# A nanobody on the strands of a cyanovirin-N domain

The surface this nanobody covers is built largely from the β-strands of its target, a bacterial cyanovirin-N domain-containing protein. Strands like these offer a binder rows of side chains to pack against and, along their edges, backbone groups free to form hydrogen bonds.

Target sequence: MSTFIPGGSYAKTSKGIKSTLFCQSKKRNQTSIPAELDLTTLSQANVENLDGYLVNQPGSAAPKGYVPGGSYAITSTGEVVILSAQCQKKDQSWQYSTLDITHLASGKTLSNIDGVLTVD

Starting nanobody sequence: QVQLVESGGGLVQAGGSLRLSCAASGFTISRYYAAWFRRAPGKEREFVAAILAYGGLTFYTDSVKGRFTISRDHAKNTVSLQMNSLRPEDTAVYYCATGSSLLDYTYWGQGTRVTVSA

A model of the two together, with the target as the first chain:
């Protein structure tokens, strides 16, 4: 079980499942750049913004649902968490699918409906 | 051969609109992250907007939020930047870029110049 991966039947028919944090992070020169951090394998997170780049540090900061915690939030805006996977369609072909899980409630599960990640 | 070509730049009055287009050849643009950057005279290239591979998630620099919209047209294999409520500080050469992540843009176009007069 991964902290940043929702449960559900989609996992049985999907591969390459990833959870990724995206945001706009402030650099030391006060400009903002888009930033990302792969959350897929993390059991806990304590995320820091190092000059516009997100880094997971030791320890644990309390998440907000699927959004990891940490000091990065002070200098970052527009946090979203995207679940992505190759989902098998009814015709047996594979389709890349993404779902915004930023505000997905704890305990909600997902399904793969003909190659599309869907909230149950 | 992989190529990106920007178009749609020009001279516009403040408050006006322009639509930039970035046409891709040699690859399917929707399979990659795409972004617009800009460079004003004497300044470093800065991020303007990005759109994720395969999805519709978009990112904007603060100064353009609510005014600019990045989008893709799968049939035309293009990425566009709709620029509304233009200001003189938007004057720059605008570059289209694609890559494998928000942090790694491998291919760049030649740029299209946008001039916003007071």

Every structure and every verdict on binding here comes from prediction, and none from measurement. Residues are numbered sequentially along each chain, not by an antibody scheme. Each mutant carries one or two swaps and is compared with the working design, the best variant up to that point. At first this is the starting nanobody, which cannot be placed on the target with confidence.

## The three CDR loops

Mutant 1 carries Leu102Phe in the binder's CDR3 and is about level with the working design by the score. An aromatic ring replaces a branched aliphatic side chain, keeping the position hydrophobic. Neither version has a reliable pose, so contacts cannot be compared, and Leu102 stays.

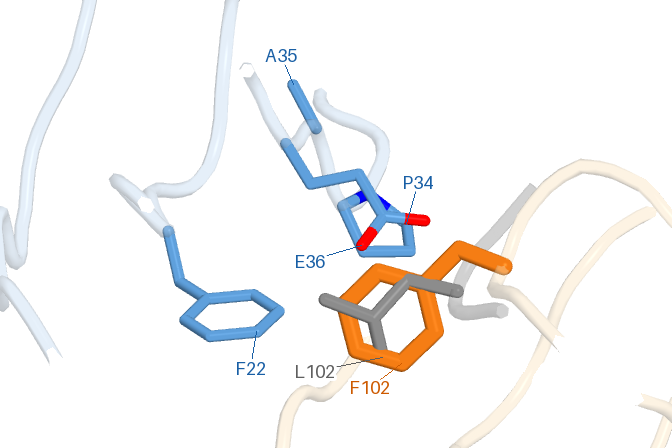
Leu102Phe, with the old side chain in gray, the new one in orange, and target Phe22, Pro34, Ala35 and Glu36 in blue. Throughout, dashed lines are the polar contacts of just the one model drawn; only those that persist from model to model count as bonds in the text.

Mutant 2 combines Ser101Asn and Leu102Glu in CDR3 and is disfavored by the calculation. The loop gains an amide and trades a hydrophobic side chain for a negative charge. With the pose uncertain and both swaps made together, neither can be singled out.

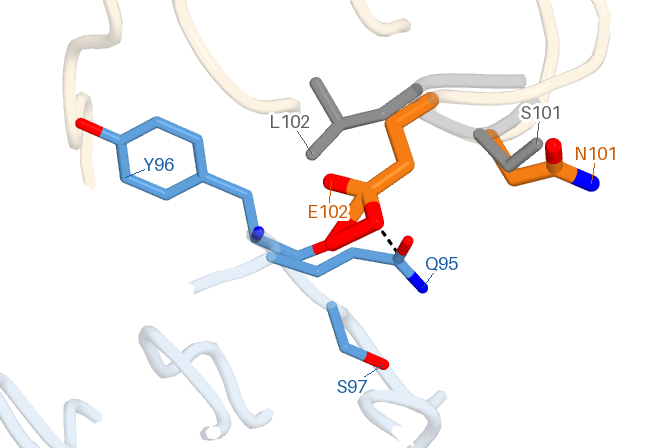
Ser101Asn and Leu102Glu near target Gln95, Tyr96 and Ser97, with the old binder laid onto the new pose.

Mutant 3 pairs Tyr33Arg in CDR1 with Tyr54Trp in CDR2 and is expected to be a weaker binder. One tyrosine becomes a flexible cation and the other a larger aromatic. There are no dependable contacts to explain the loss.

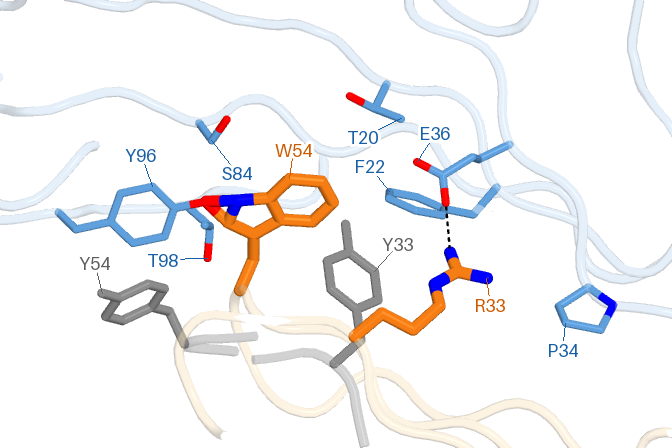
Tyr33Arg and Tyr54Trp among target residues including Phe22, Glu36, Tyr96 and Thr98.

Mutant 4, Phe59Val in CDR2, is inferior by the score. Valine offers much less nonpolar surface than phenylalanine, which may be the cost, although the binder's placement remains unresolved.

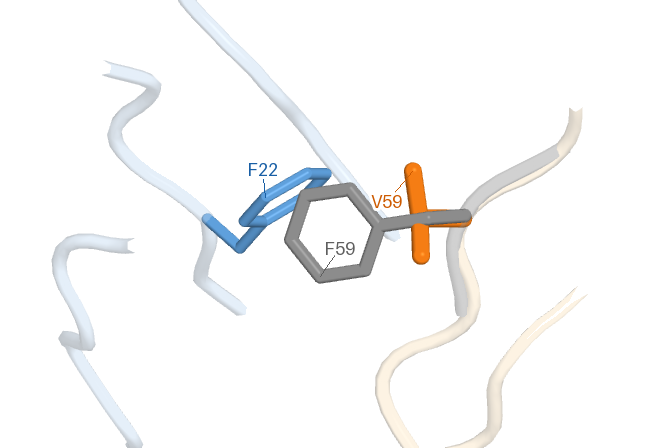
Phe59Val beside target Phe22, with the old binder superimposed on the new pose.

Mutant 5, Leu102Asp, is predicted to destabilize the complex. Again the pose is unreliable, but this time an acid at binder position 102 is tested alone. The result suggests that a short, charged side chain is a poor substitute for a hydrophobic one here.

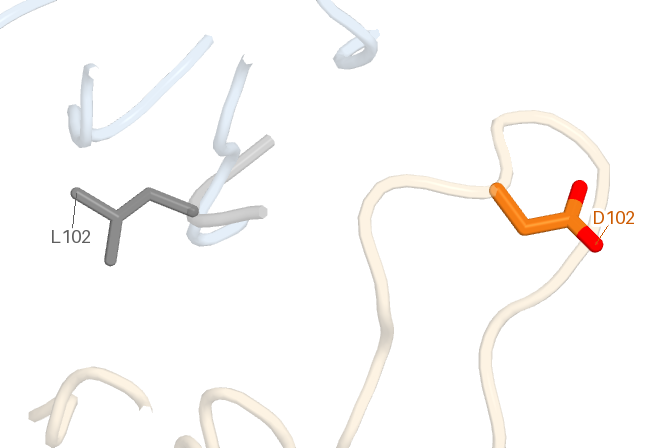
Leu102Asp, with the old binder laid onto the new pose and no target residue close enough to draw.

Mutant 6, Leu102Tyr, is disfavored by the calculation. Tyrosine differs from the tolerated phenylalanine only by a hydroxyl, so that group's polarity or bulk is the likely liability. No trustworthy pose is available to confirm this.

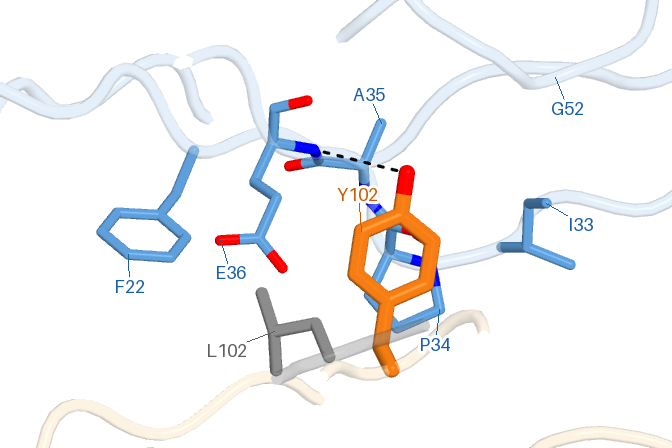
Leu102Tyr with nearby target residues, including Phe22, Pro34, Ala35 and Glu36.

## CDR2 and CDR3 against the strands

Mutant 7 carries Gly55Ile in CDR2, and the modelled interface improves. The binder now takes a well-defined pose, with its Ile55 resting against target Ile82 and Thr98. Glycine has no side chain to offer, whereas isoleucine can cover these nonpolar surfaces and may also restrain the loop. This mutant becomes the working design.

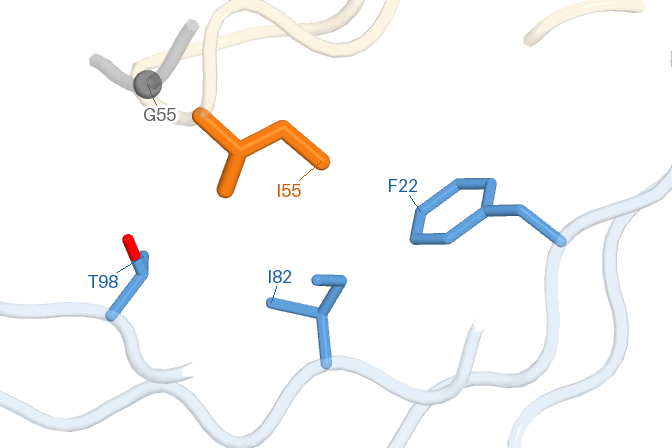
Gly55Ile with target Phe22, Ile82 and Thr98.

Mutant 8 joins Leu57Phe in CDR2 to Leu102Tyr and is far inferior by the score. In the working design, binder Leu57 touches target Phe22 and Val80, while binder Leu102 lies along target Pro34, Ala35 and Glu36 and makes a backbone hydrogen bond to that glutamate. The mutant loses the defined pose. Tyrosine was already unfavorable at 102, and the larger ring at 57 may add crowding, but their shares cannot be separated.

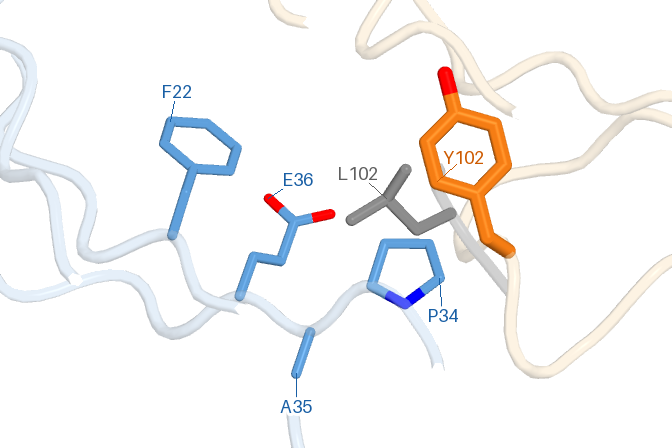
The Leu102Tyr swap beside target Phe22, Pro34, Ala35 and Glu36.

Mutant 9, with Tyr54Trp and Leu102Ile, leaves predicted binding about unchanged. The tryptophan meets target Tyr96 as the tyrosine did. Binder Ile102 still covers target Pro34, Ala35 and Glu36, though the backbone hydrogen bond is gone. Both swaps conserve chemical character and packing partners, which plausibly explains the tie. Neither is kept.

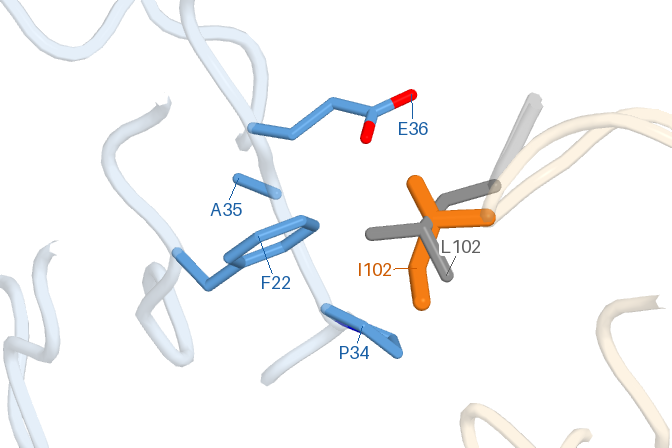
The Leu102Ile swap beside target Phe22, Pro34, Ala35 and Glu36.

Mutant 10 combines Leu52Ile in CDR2 with Leu102Phe and is predicted to stabilize the complex. Binder residue 52 contacts target Phe22 before and after. Binder Phe102 retains the leucine's packing and backbone hydrogen bond and also reaches target Phe22, while binder Leu57 loses contact with target Val80.

A fuller hydrophobic cluster around the target's ring is a reasonable explanation. However, Leu102Phe alone made no clear difference in the starting nanobody, so the gain belongs to the pair in this background. Both swaps enter the working design.

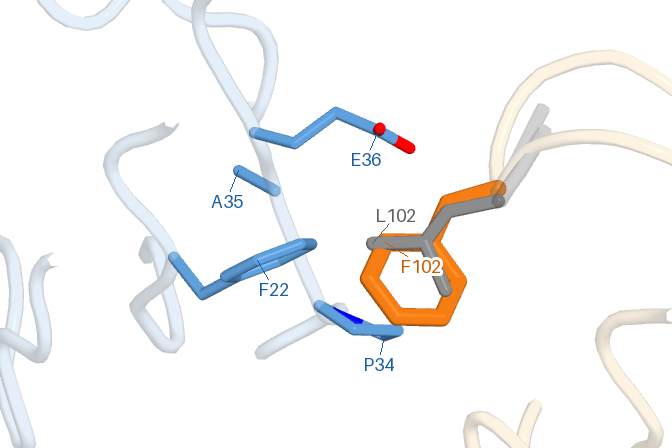
The Leu102Phe swap with target Phe22, Pro34, Ala35 and Glu36.

## Around target Pro34 and Glu36

Mutant 11 carries Tyr33Phe and Phe102Met, and the modelled interface deteriorates. Without its hydroxyl, binder residue 33 gives up its hydrogen bond and packing with target Glu36 and leans on target Phe22 instead. Binder Met102 keeps target Phe22 and Pro34 but loses Ala35 and Glu36, including the backbone hydrogen bond.

Elsewhere, binder Ile55 and Leu57 pick up target Thr98 and Val80 respectively, and binder Phe59 parts from target Phe22. The added packing apparently does not make up for releasing the glutamate at both swapped positions.

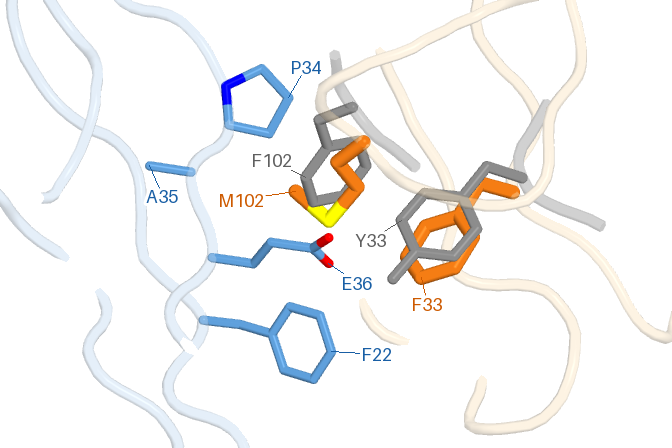
Tyr33Phe and Phe102Met with target Phe22, Pro34, Ala35 and Glu36.

Mutant 12, Phe59Arg with Phe102Leu, is expected to be a much weaker binder. In the working design, Phe59 sits against target Phe22, Cys23, Gln24 and Pro34, whereas the mutant has no reliable placement. Arginine would bring a charge into a site that had held a nonpolar ring. Since leucine at 102 supported a defined pose earlier, position 59 is the likelier cause, though it is not isolated here.

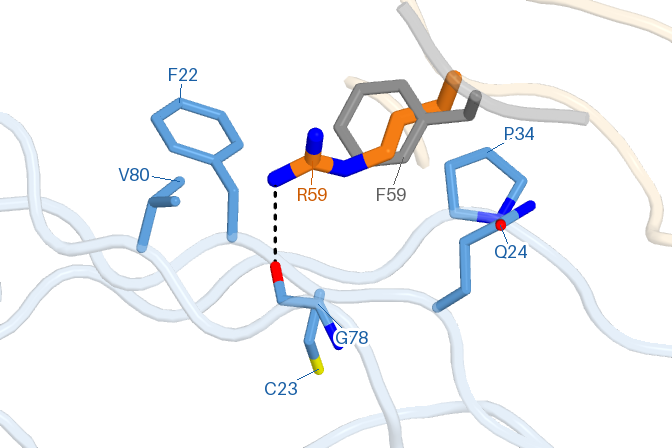
The Phe59Arg swap among target residues including Phe22, Cys23, Gln24 and Pro34.

Mutant 13, Ala50Tyr in CDR2, is strongly disfavored by the calculation. Binder Ala50 only grazes target Pro34, and with tyrosine there the pose becomes uncertain. The ring probably collides with the target or with neighboring binder side chains. A light contact does not necessarily mean there is room to fill.

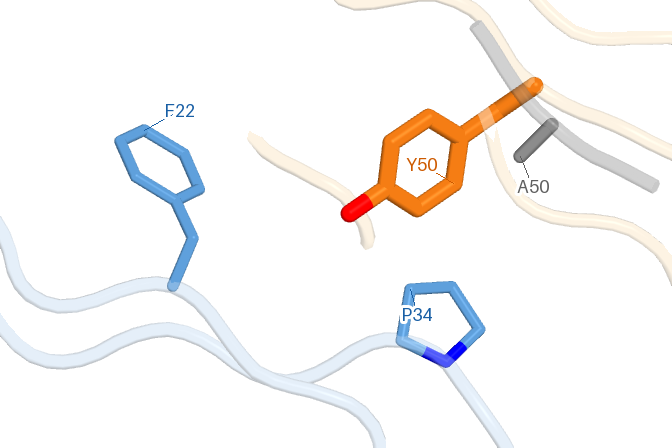
Ala50Tyr next to target Phe22 and Pro34.

Mutant 14 pairs Phe59Gln with Leu103Val in CDR3 and is predicted to destabilize the complex severely. A polar amide replaces the ring that covered target Pro34 and its neighbors, and the side chain that reached target Tyr53 is shortened. The binder can no longer be placed with confidence, and lost hydrophobic packing at either position could be responsible.

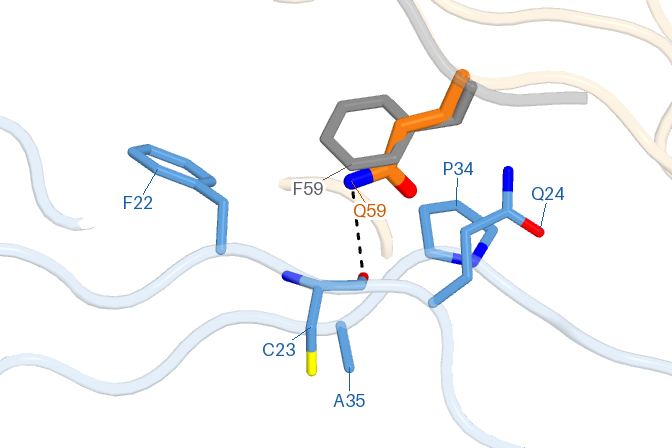
The Phe59Gln swap with target Phe22, Cys23, Gln24, Pro34 and Ala35.

## CDR1 and its neighbors at the interface

Mutant 15 combines Tyr33Arg with Ala53Ile in CDR2 and is far superior by the score. Where the tyrosine hydrogen-bonded to target Glu36, binder Arg33 forms a salt bridge with it and also lies against target Phe22. Binder residue 53 has no consistent target contact as either alanine or isoleucine. Binder Arg31 and Ile55 gain contacts with target Tyr96 and Thr98 respectively, while binder Phe59 loses target Phe22.

Arginine suits a site with a carboxylate beside an aromatic ring, and isoleucine might help indirectly by shaping CDR2. Neither swap is tested alone, and Tyr33Arg was part of an unfavorable pair in mutant 3, so context may matter. Both are carried into the working design.

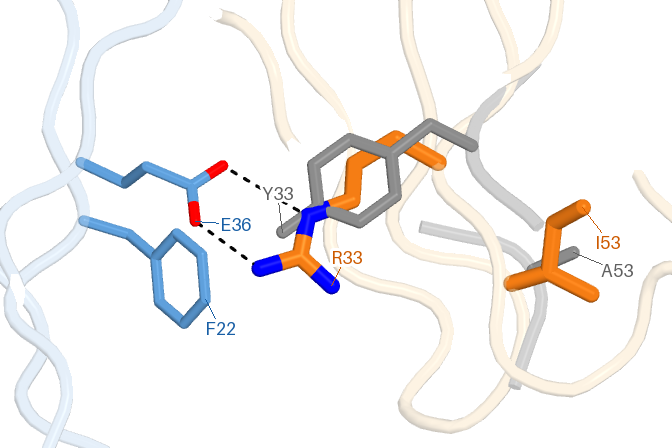
Tyr33Arg and Ala53Ile with target Phe22 and Glu36.

Mutant 16, Arg31Tyr in CDR1, is neither favored nor disfavored by the calculation. The arginine rests on target Tyr96, whereas the tyrosine finds no lasting partner. That contact therefore seems to contribute little, and the working design keeps Arg31.

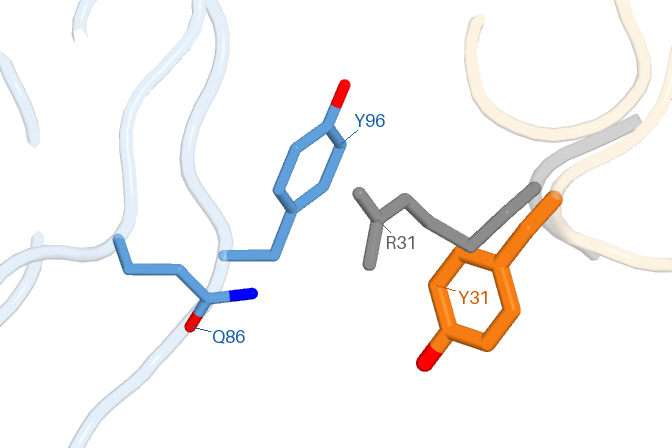
Arg31Tyr near target Gln86 and Tyr96.

Mutant 17, Arg33Lys, is expected to be a weaker binder. Lysine preserves both the salt bridge to target Glu36 and the contact with target Phe22, and it packs against the glutamate as well, so the contacts alone do not explain the drop. Arginine's flat guanidinium group may offer better hydrogen-bond geometry or a better fit against the ring.

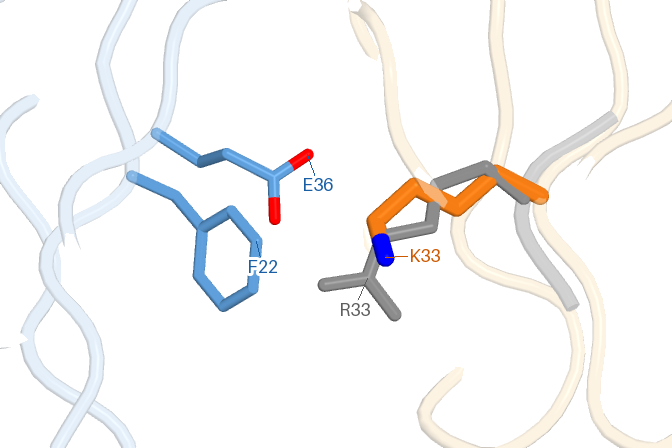
Arg33Lys with target Phe22 and Glu36.

## The aromatic positions of CDR2 and CDR3

Mutant 18 carries Tyr54Met and Phe102Lys, and the modelled interface deteriorates sharply. Binder Tyr54 hydrogen-bonds to the backbone of target Tyr96 and packs against Tyr96 and Thr98; methionine keeps only the Tyr96 packing. Binder Lys102 merely brushes target Glu36, giving up the phenylalanine's broad contact and backbone hydrogen bond. Target Phe22 also loses binder Arg33 and gains binder Ile55.

Either swap could account for much of the loss. Notice that placing a positive charge near the glutamate does not by itself produce a salt bridge.

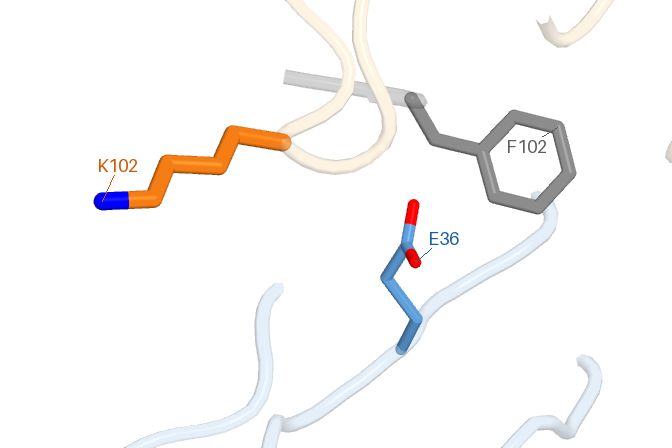
The Phe102Lys swap near target Glu36, with the old binder laid onto the new pose.

Mutant 19, Phe59Leu, is far inferior by the score. Binder Phe59 lies against target Cys23 and Pro34, and with leucine the pose is no longer dependable. Because this single swap keeps the position nonpolar, it suggests that the ring's size and flat shape matter beyond hydrophobicity. That reading also fits the mutants with valine, arginine and glutamine here.

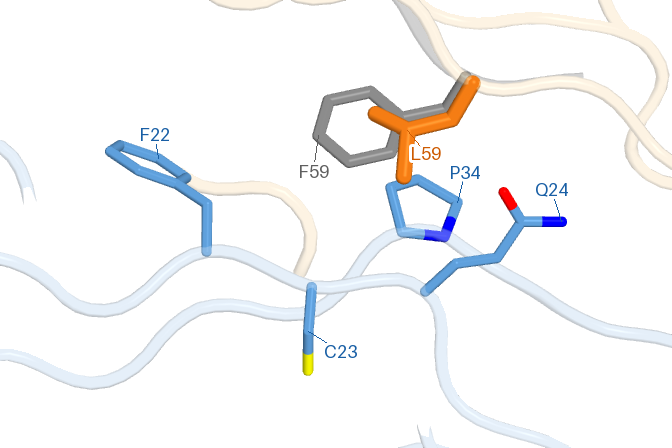
Phe59Leu with target Phe22, Cys23, Gln24 and Pro34.

## The interface as a whole

The best design of the series is mutant 15, which differs from the start by Tyr33Arg, Leu52Ile, Ala53Ile, Gly55Ile and Leu102Phe. It has a confidently modelled interface and is expected to be a much stronger binder than the starting nanobody.

Its sequence: QVQLVESGGGLVQAGGSLRLSCAASGFTISRYRAAWFRRAPGKEREFVAAIIIYIGLTFYTDSVKGRFTISRDHAKNTVSLQMNSLRPEDTAVYYCATGSSFLDYTYWGQGTRVTVSA

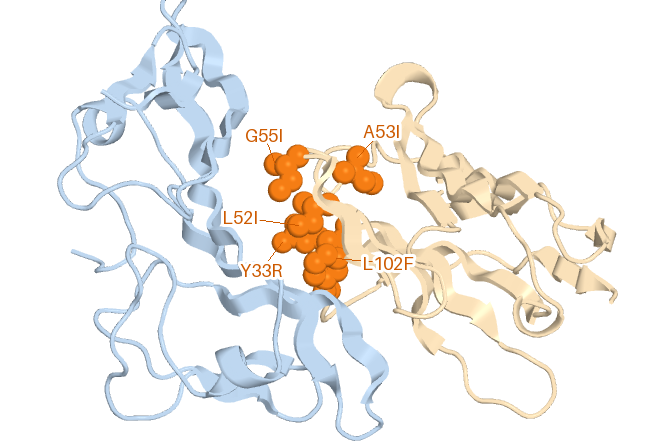
The whole final complex, with the target in pale blue, the binder in pale orange, and the side chains that differ from the start as orange spheres.

The predictions favor a binder that surrounds target Phe22 and Pro34 with nonpolar side chains. Binder Ile52, Leu57 and Phe102 meet the phenylalanine, while binder Phe59, Phe102 and framework Phe47 meet the proline. Position 59 does best with phenylalanine. Position 102 favors a hydrophobic side chain, with phenylalanine in the best design and leucine or isoleucine workable in earlier backgrounds. Beside this cluster, target Glu36 is paired with binder Arg33, which the calculation prefers to lysine.

Toward target Ile82, Tyr96 and Thr98, the predictions favor isoleucine over glycine at binder position 55 and are consistent with an aromatic residue at 54. Binder Leu103 against target Tyr53 and a backbone hydrogen bond from framework Tyr60 to target Gln24 complete the modelled interface, though neither is tested alone. Binder Ile53 belongs to the best combination without a steady contact of its own, and position 31 appears tolerant.

The changes to avoid, according to the calculation, are removing the ring at binder position 59, placing a charge or a tyrosine at 102, putting a bulky ring in place of Ala50, and making swaps that together release target Glu36.